# Designing an antibody Fv against a mycobacterial thioesterase domain

An arginine on a target loop stands out at this site, where it meets both chains of the starting antibody Fv. The target is a thioesterase domain-containing protein from Mycobacterium.

Target sequence: MNTALPPQLSALNARFETGSRLDKFLKVSFSPGPERFTAFMALSGGSVAEMLDQTATHCGTLVTGKGLPTLTMTVNYLRAGTGSSFIATTRMLSLTRTSALLRAELADEQGRAIASASVAANLRDITRYL

Starting Fv: VH: QVQLVQSGAEVKKPGASVKVSCKGSGYSFTNNTMHWVRQAPGQRLEWIGEILILYRALRYNQKFKGRVTLTVDISASTAYMELSSLRSEDTAVYYCARSHIFSMIIDIWGQGTLVTVSS VL: DVVMTQSPLSLPVTPGEPASISCRSSQSFVDDYDDDLLNWYLQKPGQSPQLLIYGVSKRASGVPDRFSGSGSGTDFTLKISRVEAEDVGVYYCMQDDLEQNTFGQGTKVEIK

Folding the sequences together gives this model.
Amino acid sequence: MNTALPPQLSALNARFETGSRLDKFLKVSFSPGPERFTAFMALSGGSVAEMLDQTATHCGTLVTGKGLPTLTMTVNYLRAGTGSSFIATTRMLSLTRTSALLRAELADEQGRAIASASVAANLRDITRYL
Amino acid sequence: QVQLVQSGAEVKKPGASVKVSCKGSGYSFTNNTMHWVRQAPGQRLEWIGEILILYRALRYNQKFKGRVTLTVDISASTAYMELSSLRSEDTAVYYCARSHIFSMIIDIWGQGTLVTVSS
Amino acid sequence: DVVMTQSPLSLPVTPGEPASISCRSSQSFVDDYDDDLLNWYLQKPGQSPQLLIYGVSKRASGVPDRFSGSGSGTDFTLKISRVEAEDVGVYYCMQDDLEQNTFGQGTKVEIK
């Protein structure tokens, strides 16, 4: 049991691989359970989107120390997600005092692209909720 | 109450290593960054580095890169700073200090650990 | 590398009088999100540092309202409207950038 992970990432059996505040990126691996796959043994589109969104929002928190409620996310689904493990990488493209734009990409264990997303988020100071 | 409690004073010879511990209590350890700061006698505060505990993400003051190792034991709510190849200039009080990952404000400091490096 | 320069380095004061401490950064942090990460710390004699002001102007919990912070860009100021005996110690500004945290030299405030 990975007791250090947020529940949404734990539910996807995630692991933080590398990240950098200075270089504004985050890499997360996922080994989701069978409930995340369709009858054709490919990741559901909703699970792909959640992996991309979670990786992007945590990249933003790593960089800024703020919460990143998602405003919009556009996902391009490029290839069926087959296999047992997947890697998401997010980089921050733009950052202002109130907003961030991030690019997230999901790949299979051979490095083949499954999906990419453009994620626009607000920056929220959430220290009063902690 | 939020507390950071550090290990006791150490006396080391040049060339040795020292490992200082910092135990946090009264808060969510993994939702925080642990910073390490030192103060040599009569000198300013000097930031050594940080570990963002949830992400295991590290930043170091370039002055110390290659000699400092920051680690955590999440189950023990304890952070560690190890400084190797000690020199007399490393004699200082070493502080741990925390910030919350959602504020980045260093707000709570440990009591300090005196490390003396002498022949 | 960023250098934080404090002025004055020594500040003898008479109790009840105001005090002002300047902090200047060698580089403006003109990154759109980082220009508010300037904090002030007080280290009383024999104690660990304690947070005084964060985000340029916000007082930490329990800090009296005689302390105020201001500034922007590269120039920041901490003011004490009426110095009390308990305010003695060394005051540090600190700025967080994406590479590292940098402290100023410190300003020693003492009763003359």
């Amino acid at each position: 049991m990975n007791t250090a992970l947020p529940p949404q990432l734990s539910a996807l059996n995630a692991r933080f691989e590398t990240g950098s505040r200075l270089d504004k990126f985050l890499k997360v691996s996922f080994s989701p359970g069978p409930e995340r796959f369709t009858a054709f043994m490919a990741l559901s589109g909703g699970s792909v989107a959640e992996m991309l969104d979670q990786t992007a929002t945590h990249c933003g928190t790593l960089v800024t120390g703020k919460g990143l409620p998602t405003l919009t996310m556009t996902v391009n689904y490029l290839r069926a997600g087959t296999g047992s493990s997947f890697i998401a990488t997010t980089r921050m493209l733009s950052l202002t005092r109130t907003s961030a734009l991030l690019r997230a990409e999901l790949a299979d264990e051979q490095g083949r692209a499954i999906a990419s997303a453009s994620v626009a988020a607000n920056l929220r100071d959430i220290t009063r909720y902690l | 109450q939020v507390q950071l409690v550090q290990s006791g004073a150490e006396v080391k010879k040049p060339g040795a290593s020292v490992k200082v511990s910092c135990k946090g209590s009264g808060y969510s350890f993994t939702n925080n960054t642990m910073h390490w700061v030192r103060q040599a006698p009569g000198q300013r505060l000097e930031w050594i580095g940080e570990i963002l505990i949830l992400y295991r993400a590290l930043r170091y003051n370039q002055k110390f890169k290659g000699r400092v190792t920051l680690t955590v034991d999440i189950s023990a709510s304890t952070a560690y700073m190890e400084l190797s190849s000690l020199r007399s200039e490393d004699t200082a009080v070493y502080y741990c200090a925390r910030s919350h990952i959602f504020s980045m404000i260093i707000d709570i400091w440990g009591q300090g650990t005196l490390v003396t490096v002498s022949s | 590398d960023v250098v934080m320069t404090q002025s004055p380095l020594s500040l003898p004061v008479t109790p009840g009088e105001p005090a002002s401490i300047s902090c200047r950064s060698s580089q403006s942090f003109v990154d759109d999100y980082d220009d508010d990460l300037l904090n002030w710390y007080l280290q009383k004699p024999g104690q660990s540092p304690q947070l005084l002001i964060y985000g340029v102007s916000k007082r930490a919990s329990g800090v009296p309202d005689r302390f105020s912070g201001s500034g922007s860009g590269t120039d920041f100021t901490l003011k004490i409207s009426r110095v009390e005996a308990e305010d003695v110690g060394v005051y540090y500004c600190m700025q967080d950038d994406l590479e590292q945290n940098t402290f100023g030299q410190g300003t020693k405030v003492e009763i003359k």

All structures and binding effects here are computed, not measured. Numbering runs sequentially along each chain rather than following an antibody scheme, and each trial is compared with the baseline, the best design so far.

## The heavy-chain loops

Trial 1 is heavy-chain F102Y, in CDR-H3, where the phenylalanine rests against target Thr61, Lys66, Ile126 and Leu130. The swap seems to help predicted binding and joins the baseline. Tyrosine keeps those contacts and adds target Gly67, while light-chain Tyr33 gains a hydrogen bond to the backbone of target Thr64. A ring with a polar tip probably suits this partly polar surface.

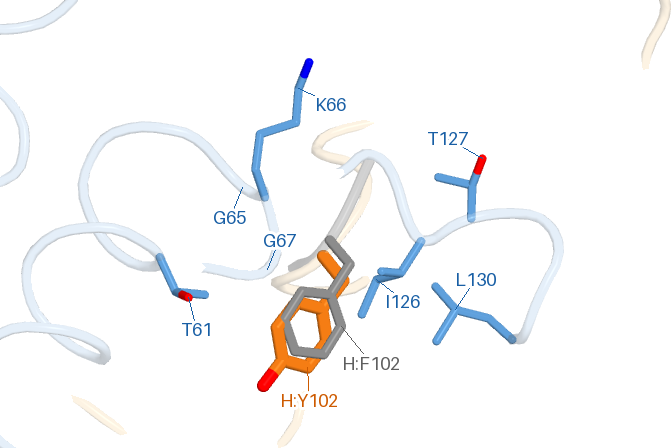
Heavy-chain F102Y is shown with the old side chain gray, the new one orange and target residues, including Thr61, Lys66, Gly67 and Ile126, blue. These views use one predicted model apiece and draw its polar contacts as dashes; the text counts only contacts that most of the models share.

Trial 2 combines heavy-chain T30K, R56H and S103R. Thr30 touches target Ala4, Arg56 grazes target Phe16, Glu17 and Gly19, and Ser103 lies against target Thr127. In the model, this variant may well bind about as tightly as the baseline, which stays. Lys30 hydrogen-bonds to the target backbone at Thr3 and Ala4, and His56 does so at Phe16, but Arg103 only skims the surface. Gains and losses may cancel.

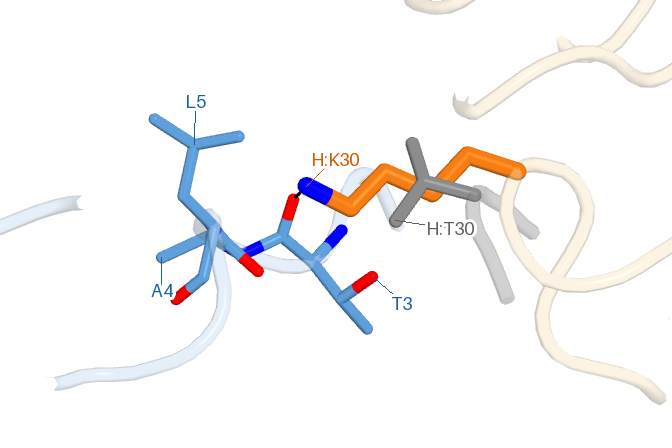
Heavy-chain T30K is shown beside target Thr3, Ala4 and Leu5.

Trial 3, heavy-chain T30I, changes just the threonine next to target Ala4. With it in place, the target is predicted to be engaged about as well as before, and Thr30 stays. Isoleucine contacts target Thr3 instead, apparently an even trade.

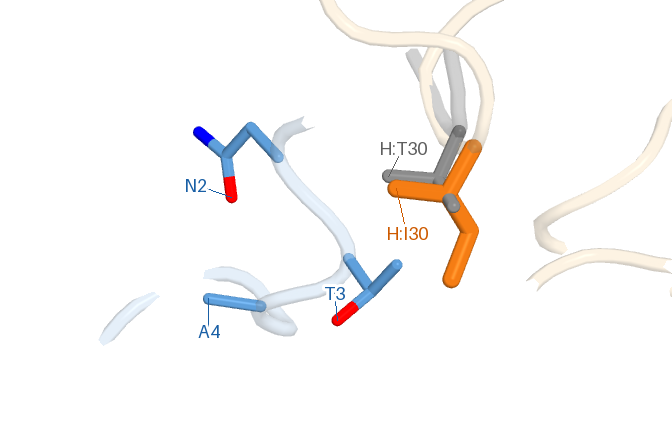
Heavy-chain T30I is shown beside target Asn2, Thr3 and Ala4.

Trial 4 is heavy-chain M104G, at a methionine lying against target Arg21, Thr64 and Gly65. Predicted recognition is far poorer than in the baseline. The variant cannot be placed reliably on the target, so its contacts are unknown. Removing the long side chain plausibly leaves a gap and loosens CDR-H3.

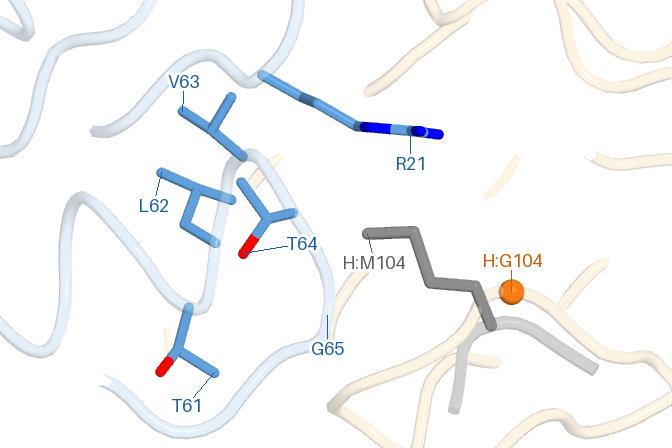
Heavy-chain M104G is laid onto the earlier design's pose, near target Arg21, Thr64 and Gly65.

Trial 5 is heavy-chain L54Y, in CDR-H2, where the leucine sits against target Phe16. For this binder, the swap greatly hinders modelled binding. Tyrosine touches more of the target, reaching Ala4, Leu5, Pro6 and His58 as well as Phe16, but the larger ring may crowd the site or bury its hydroxyl without a partner.

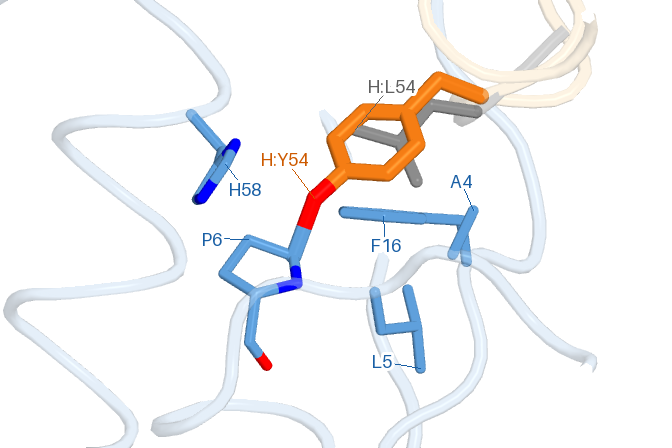
Heavy-chain L54Y is shown among target Ala4, Leu5, Pro6, Phe16 and His58.

Trial 6, heavy-chain L54I, replaces the same leucine on target Phe16 with its isomer. This seems to hurt predicted binding, so Leu54 stays. Isoleucine still touches Phe16, so the contacts don't explain the loss. Together with the tyrosine result, it suggests that side-chain shape matters here.

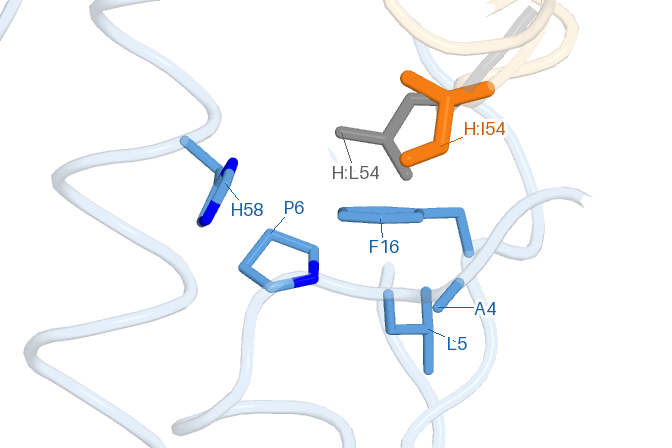
Heavy-chain L54I is shown with target Phe16 and nearby Pro6 and His58.

Trial 7 is heavy-chain I101R, at an isoleucine that only brushes target Thr61 and Gly65. Taken alone, this variant may well bind less tightly than the baseline, by prediction. Arginine just grazes Gly65. Light-chain Tyr33 gains contacts, but heavy-chain Ala57, Tyr102 and Met104 lose theirs with target Gly19, Leu130 and Thr64, respectively. The isoleucine may help position its neighbours.

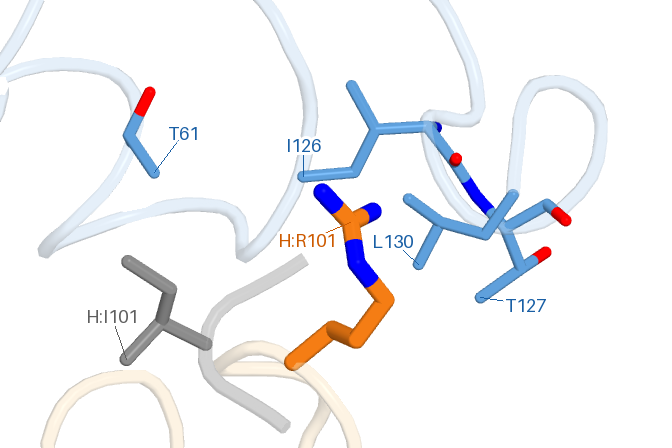
Heavy-chain I101R is shown with target Thr61, Ile126, Thr127 and Leu130.

## Around target Gly65 and Lys66

Trial 8 is light-chain D34N, at a CDR-L1 aspartate that forms a salt bridge with target Lys66. With the swap in place, computed engagement is about as good as the baseline's, and Asp34 stays. Asparagine gives up the bridge and lightly touches target Arg97. Salt bridges can be worth little when water competes for both partners, which may apply here.

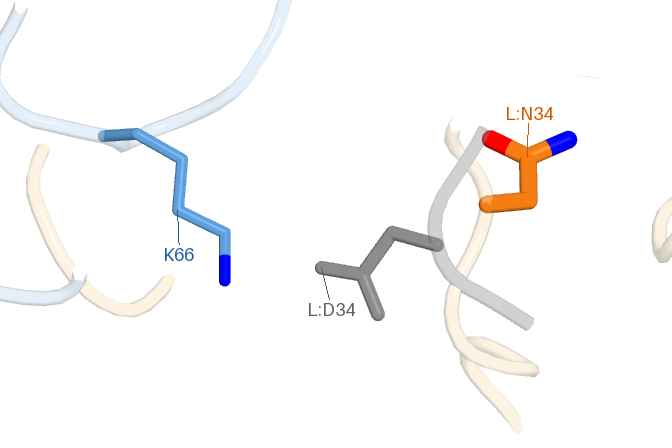
Light-chain D34N is shown with target Lys66.

Trial 9 is heavy-chain S103G, at the serine against target Thr127. Predicted recognition improves, and this variant becomes the baseline. The glycine backbone hydrogen-bonds to the backbone of target Gly65. Glycine allows conformations that other residues resist, which probably lets the loop make that bond.

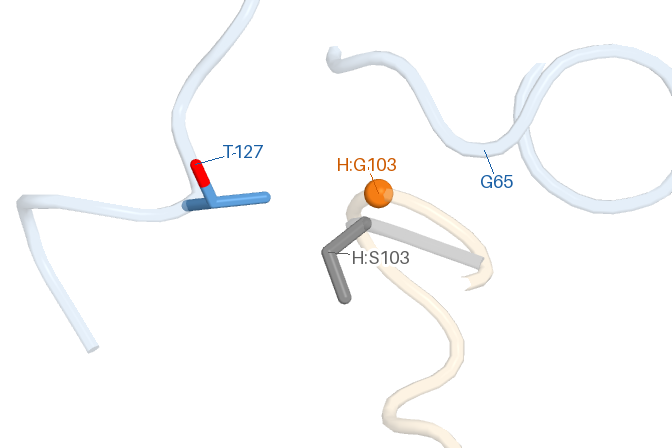
Heavy-chain S103G is shown with target Gly65 and Thr127.

Trial 10, heavy-chain I101H, returns to the isoleucine that skims target Thr61 and Gly65. The swap is predicted to hinder binding severely. Histidine settles against target Thr127, and light-chain Asp35 gains a salt bridge to target Arg97. However, heavy-chain Tyr55, Ala57 and Tyr102 lose target Leu26, Gly19 and Lys66, respectively. Again, this position appears to affect how the wider interface sits.

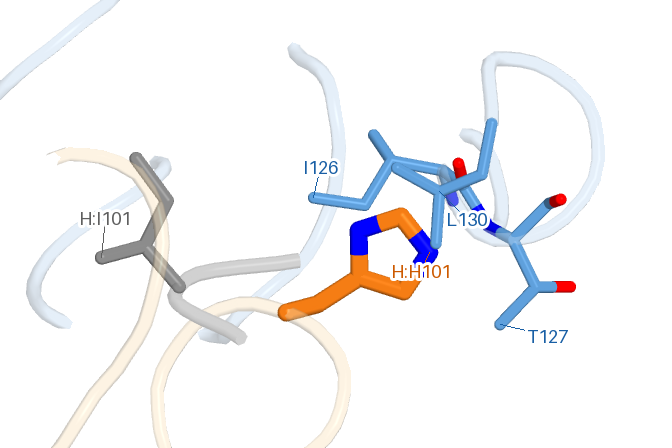
Heavy-chain I101H is shown with target Ile126, Thr127 and Leu130.

## The target helix and Arg21

Trial 11 combines heavy-chain T30L, Y55Q and R59W. Thr30 now touches target Thr3, and Arg59 lies against target Arg21 despite their like charges. Tyr55 contacts target Phe16, Leu26, His58 and Leu62, with a hydrogen bond to His58. The set seems to hurt predicted binding badly, and no dependable model of the complex emerges. Losing the well-packed tyrosine is a likely cause, though this trial cannot separate the swaps.

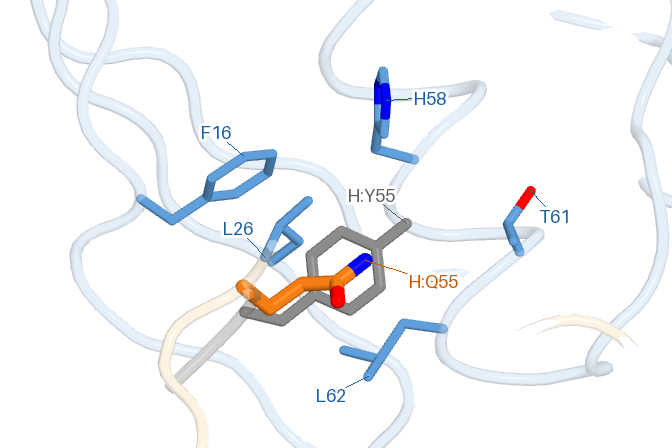
Heavy-chain Y55Q is shown with target Phe16, Leu26, His58, Thr61 and Leu62.

Trial 12 combines heavy-chain L52N and M104R with light-chain D36N. Leu52 rests on target Leu62, Met104 lies against target Arg21, Thr64 and Gly65, and Asp36 has no consistent target partner. In the model, this variant may well bind more tightly, and all three swaps join the baseline.

Arg104 keeps methionine's contacts and adds hydrogen bonds to the backbone of target Val63 and Thr64. Asn52 only grazes target Leu62, Asn36 still has no steady partner, and light-chain Glu99 loses target Leu22. Arginine may suit the free carbonyls at the helix end well enough to offset repulsion from target Arg21, but no single swap can be credited.

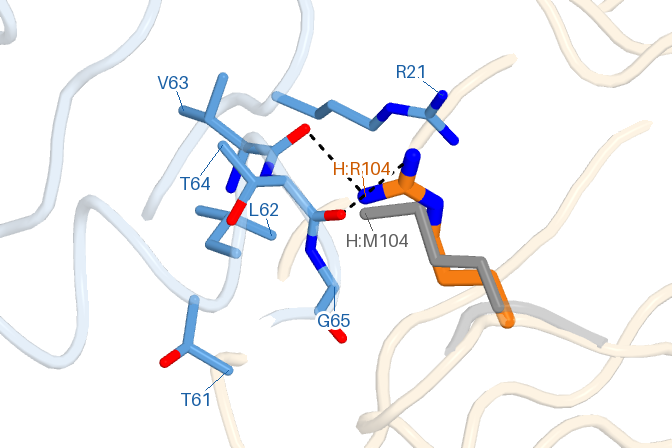
Heavy-chain M104R is shown with target Arg21 and the stretch from Thr61 to Gly65.

## The light-chain loops and their heavy-chain neighbours

Trial 13 is light-chain D32G, at an aspartate with no stable target contact in the baseline. With glycine there, the target is expected to be engaged about equally well, so Asp32 stays. A backbone-to-backbone hydrogen bond forms with target Arg97, but it apparently adds little.

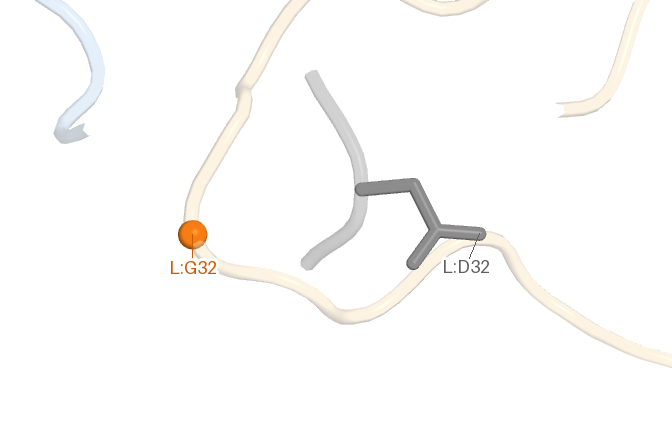
Light-chain D32G is shown with the old binder laid onto the new pose and no target residue close enough to draw.

Trial 14 is heavy-chain I101T, where isoleucine still makes glancing contact with target Thr61 and Gly65. Computed recognition is poorer than in the baseline. Threonine grazes the same residues, and its CDR-H3 neighbours even gain contacts with target Tyr129 and Leu130, so the contacts don't account for the drop. The loop may need a hydrophobic residue here for internal support.

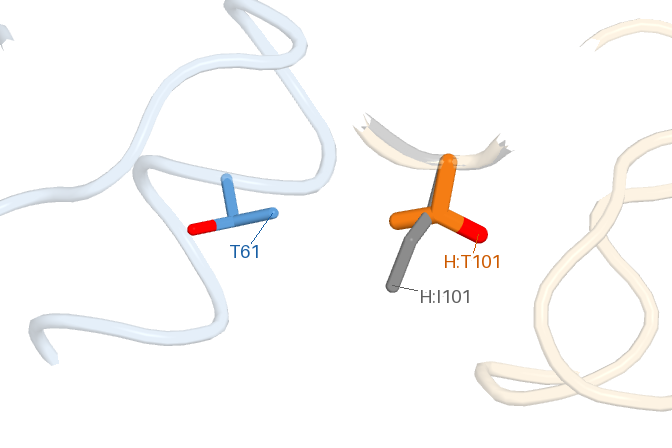
Heavy-chain I101T is shown with target Thr61.

Trial 15 combines light-chain D32E, D96I and L98V. Asp32 has no regular target partner, Asp96 forms a salt bridge with target Arg21, and Leu98 lies against target Arg21 and Leu22. Together, the swaps hinder predicted binding. Ile96 hardly reaches Arg21, Val98 keeps only Leu22, and Glu32 skims target Leu95, Thr96 and Arg97. The likely cost is that Arg21 loses both its countercharge and some packing.

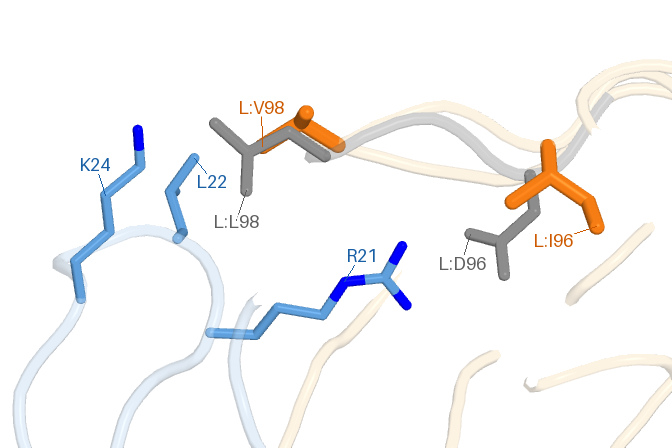
Light-chain L98V and D96I are shown with target Arg21, Leu22 and Lys24.

Trial 16 combines heavy-chain N52Y with light-chain V30Q and L98W. Asn52 brushes target Leu62, Val30 has no steady hold on the target, and Leu98 touches target Arg21 and Leu22. The set seems to hurt modelled binding. Tyr52 contacts target Leu62 and hydrogen-bonds to Arg21, while Gln30 remains unengaged. Trp98 shifts to target Lys24 and Val63, and heavy-chain Tyr55 loses target Thr61. Bulkier rings may disturb the fit around Arg21, though the cause isn't isolated.

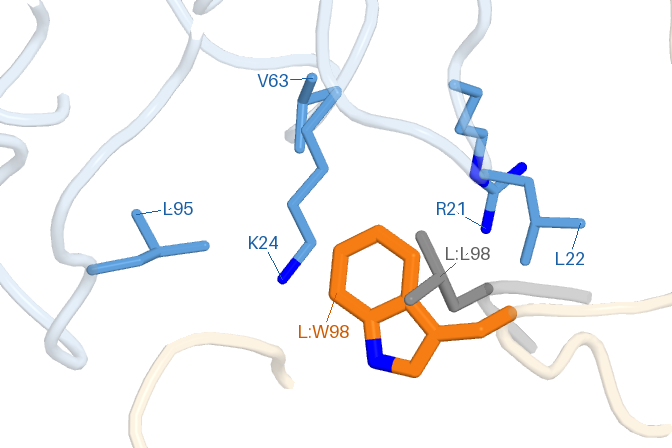
Light-chain L98W is shown with target Arg21, Leu22, Lys24, Val63 and Leu95.

## The whole interface

The best design comes from trial 12 and carries heavy-chain L52N, F102Y, S103G and M104R with light-chain D36N. It is predicted to bind far better than the starting Fv, with a confidently modelled interface.

Final Fv: VH: QVQLVQSGAEVKKPGASVKVSCKGSGYSFTNNTMHWVRQAPGQRLEWIGEINILYRALRYNQKFKGRVTLTVDISASTAYMELSSLRSEDTAVYYCARSHIYGRIIDIWGQGTLVTVSS VL: DVVMTQSPLSLPVTPGEPASISCRSSQSFVDDYDDNLLNWYLQKPGQSPQLLIYGVSKRASGVPDRFSGSGSGTDFTLKISRVEAEDVGVYYCMQDDLEQNTFGQGTKVEIK

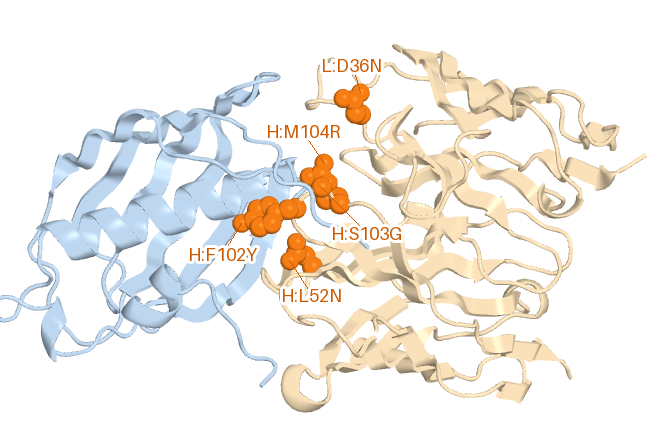
The final complex is shown with the target pale blue, the binder pale orange and side chains that differ from the start as orange spheres.

In heavy-chain CDR-H3, the predictions favor tyrosine at 102 against target Thr61, Lys66 and Ile126, and glycine at 103 for a backbone bond to target Gly65. Position 104 calls for a long side chain. Arginine there reaches the backbone of the target helix, although it was tested only alongside other swaps.

In heavy-chain CDR-H2, they favor Leu54 on target Phe16 and probably Tyr55 by target His58. Light-chain Asp96 and Leu98 give target Arg21 a countercharge and a hydrophobic neighbour, and the combined swaps suggest keeping both. Heavy-chain 30 and light-chain 32 and 34 tolerate the single swaps tried.

The predictions argue against removing the side chain at heavy-chain 104, reshaping Leu54, or putting polar or charged residues in place of Ile101. Extra contacts alone are a poor guide, since several variants gain them while predicted binding stays level or falls.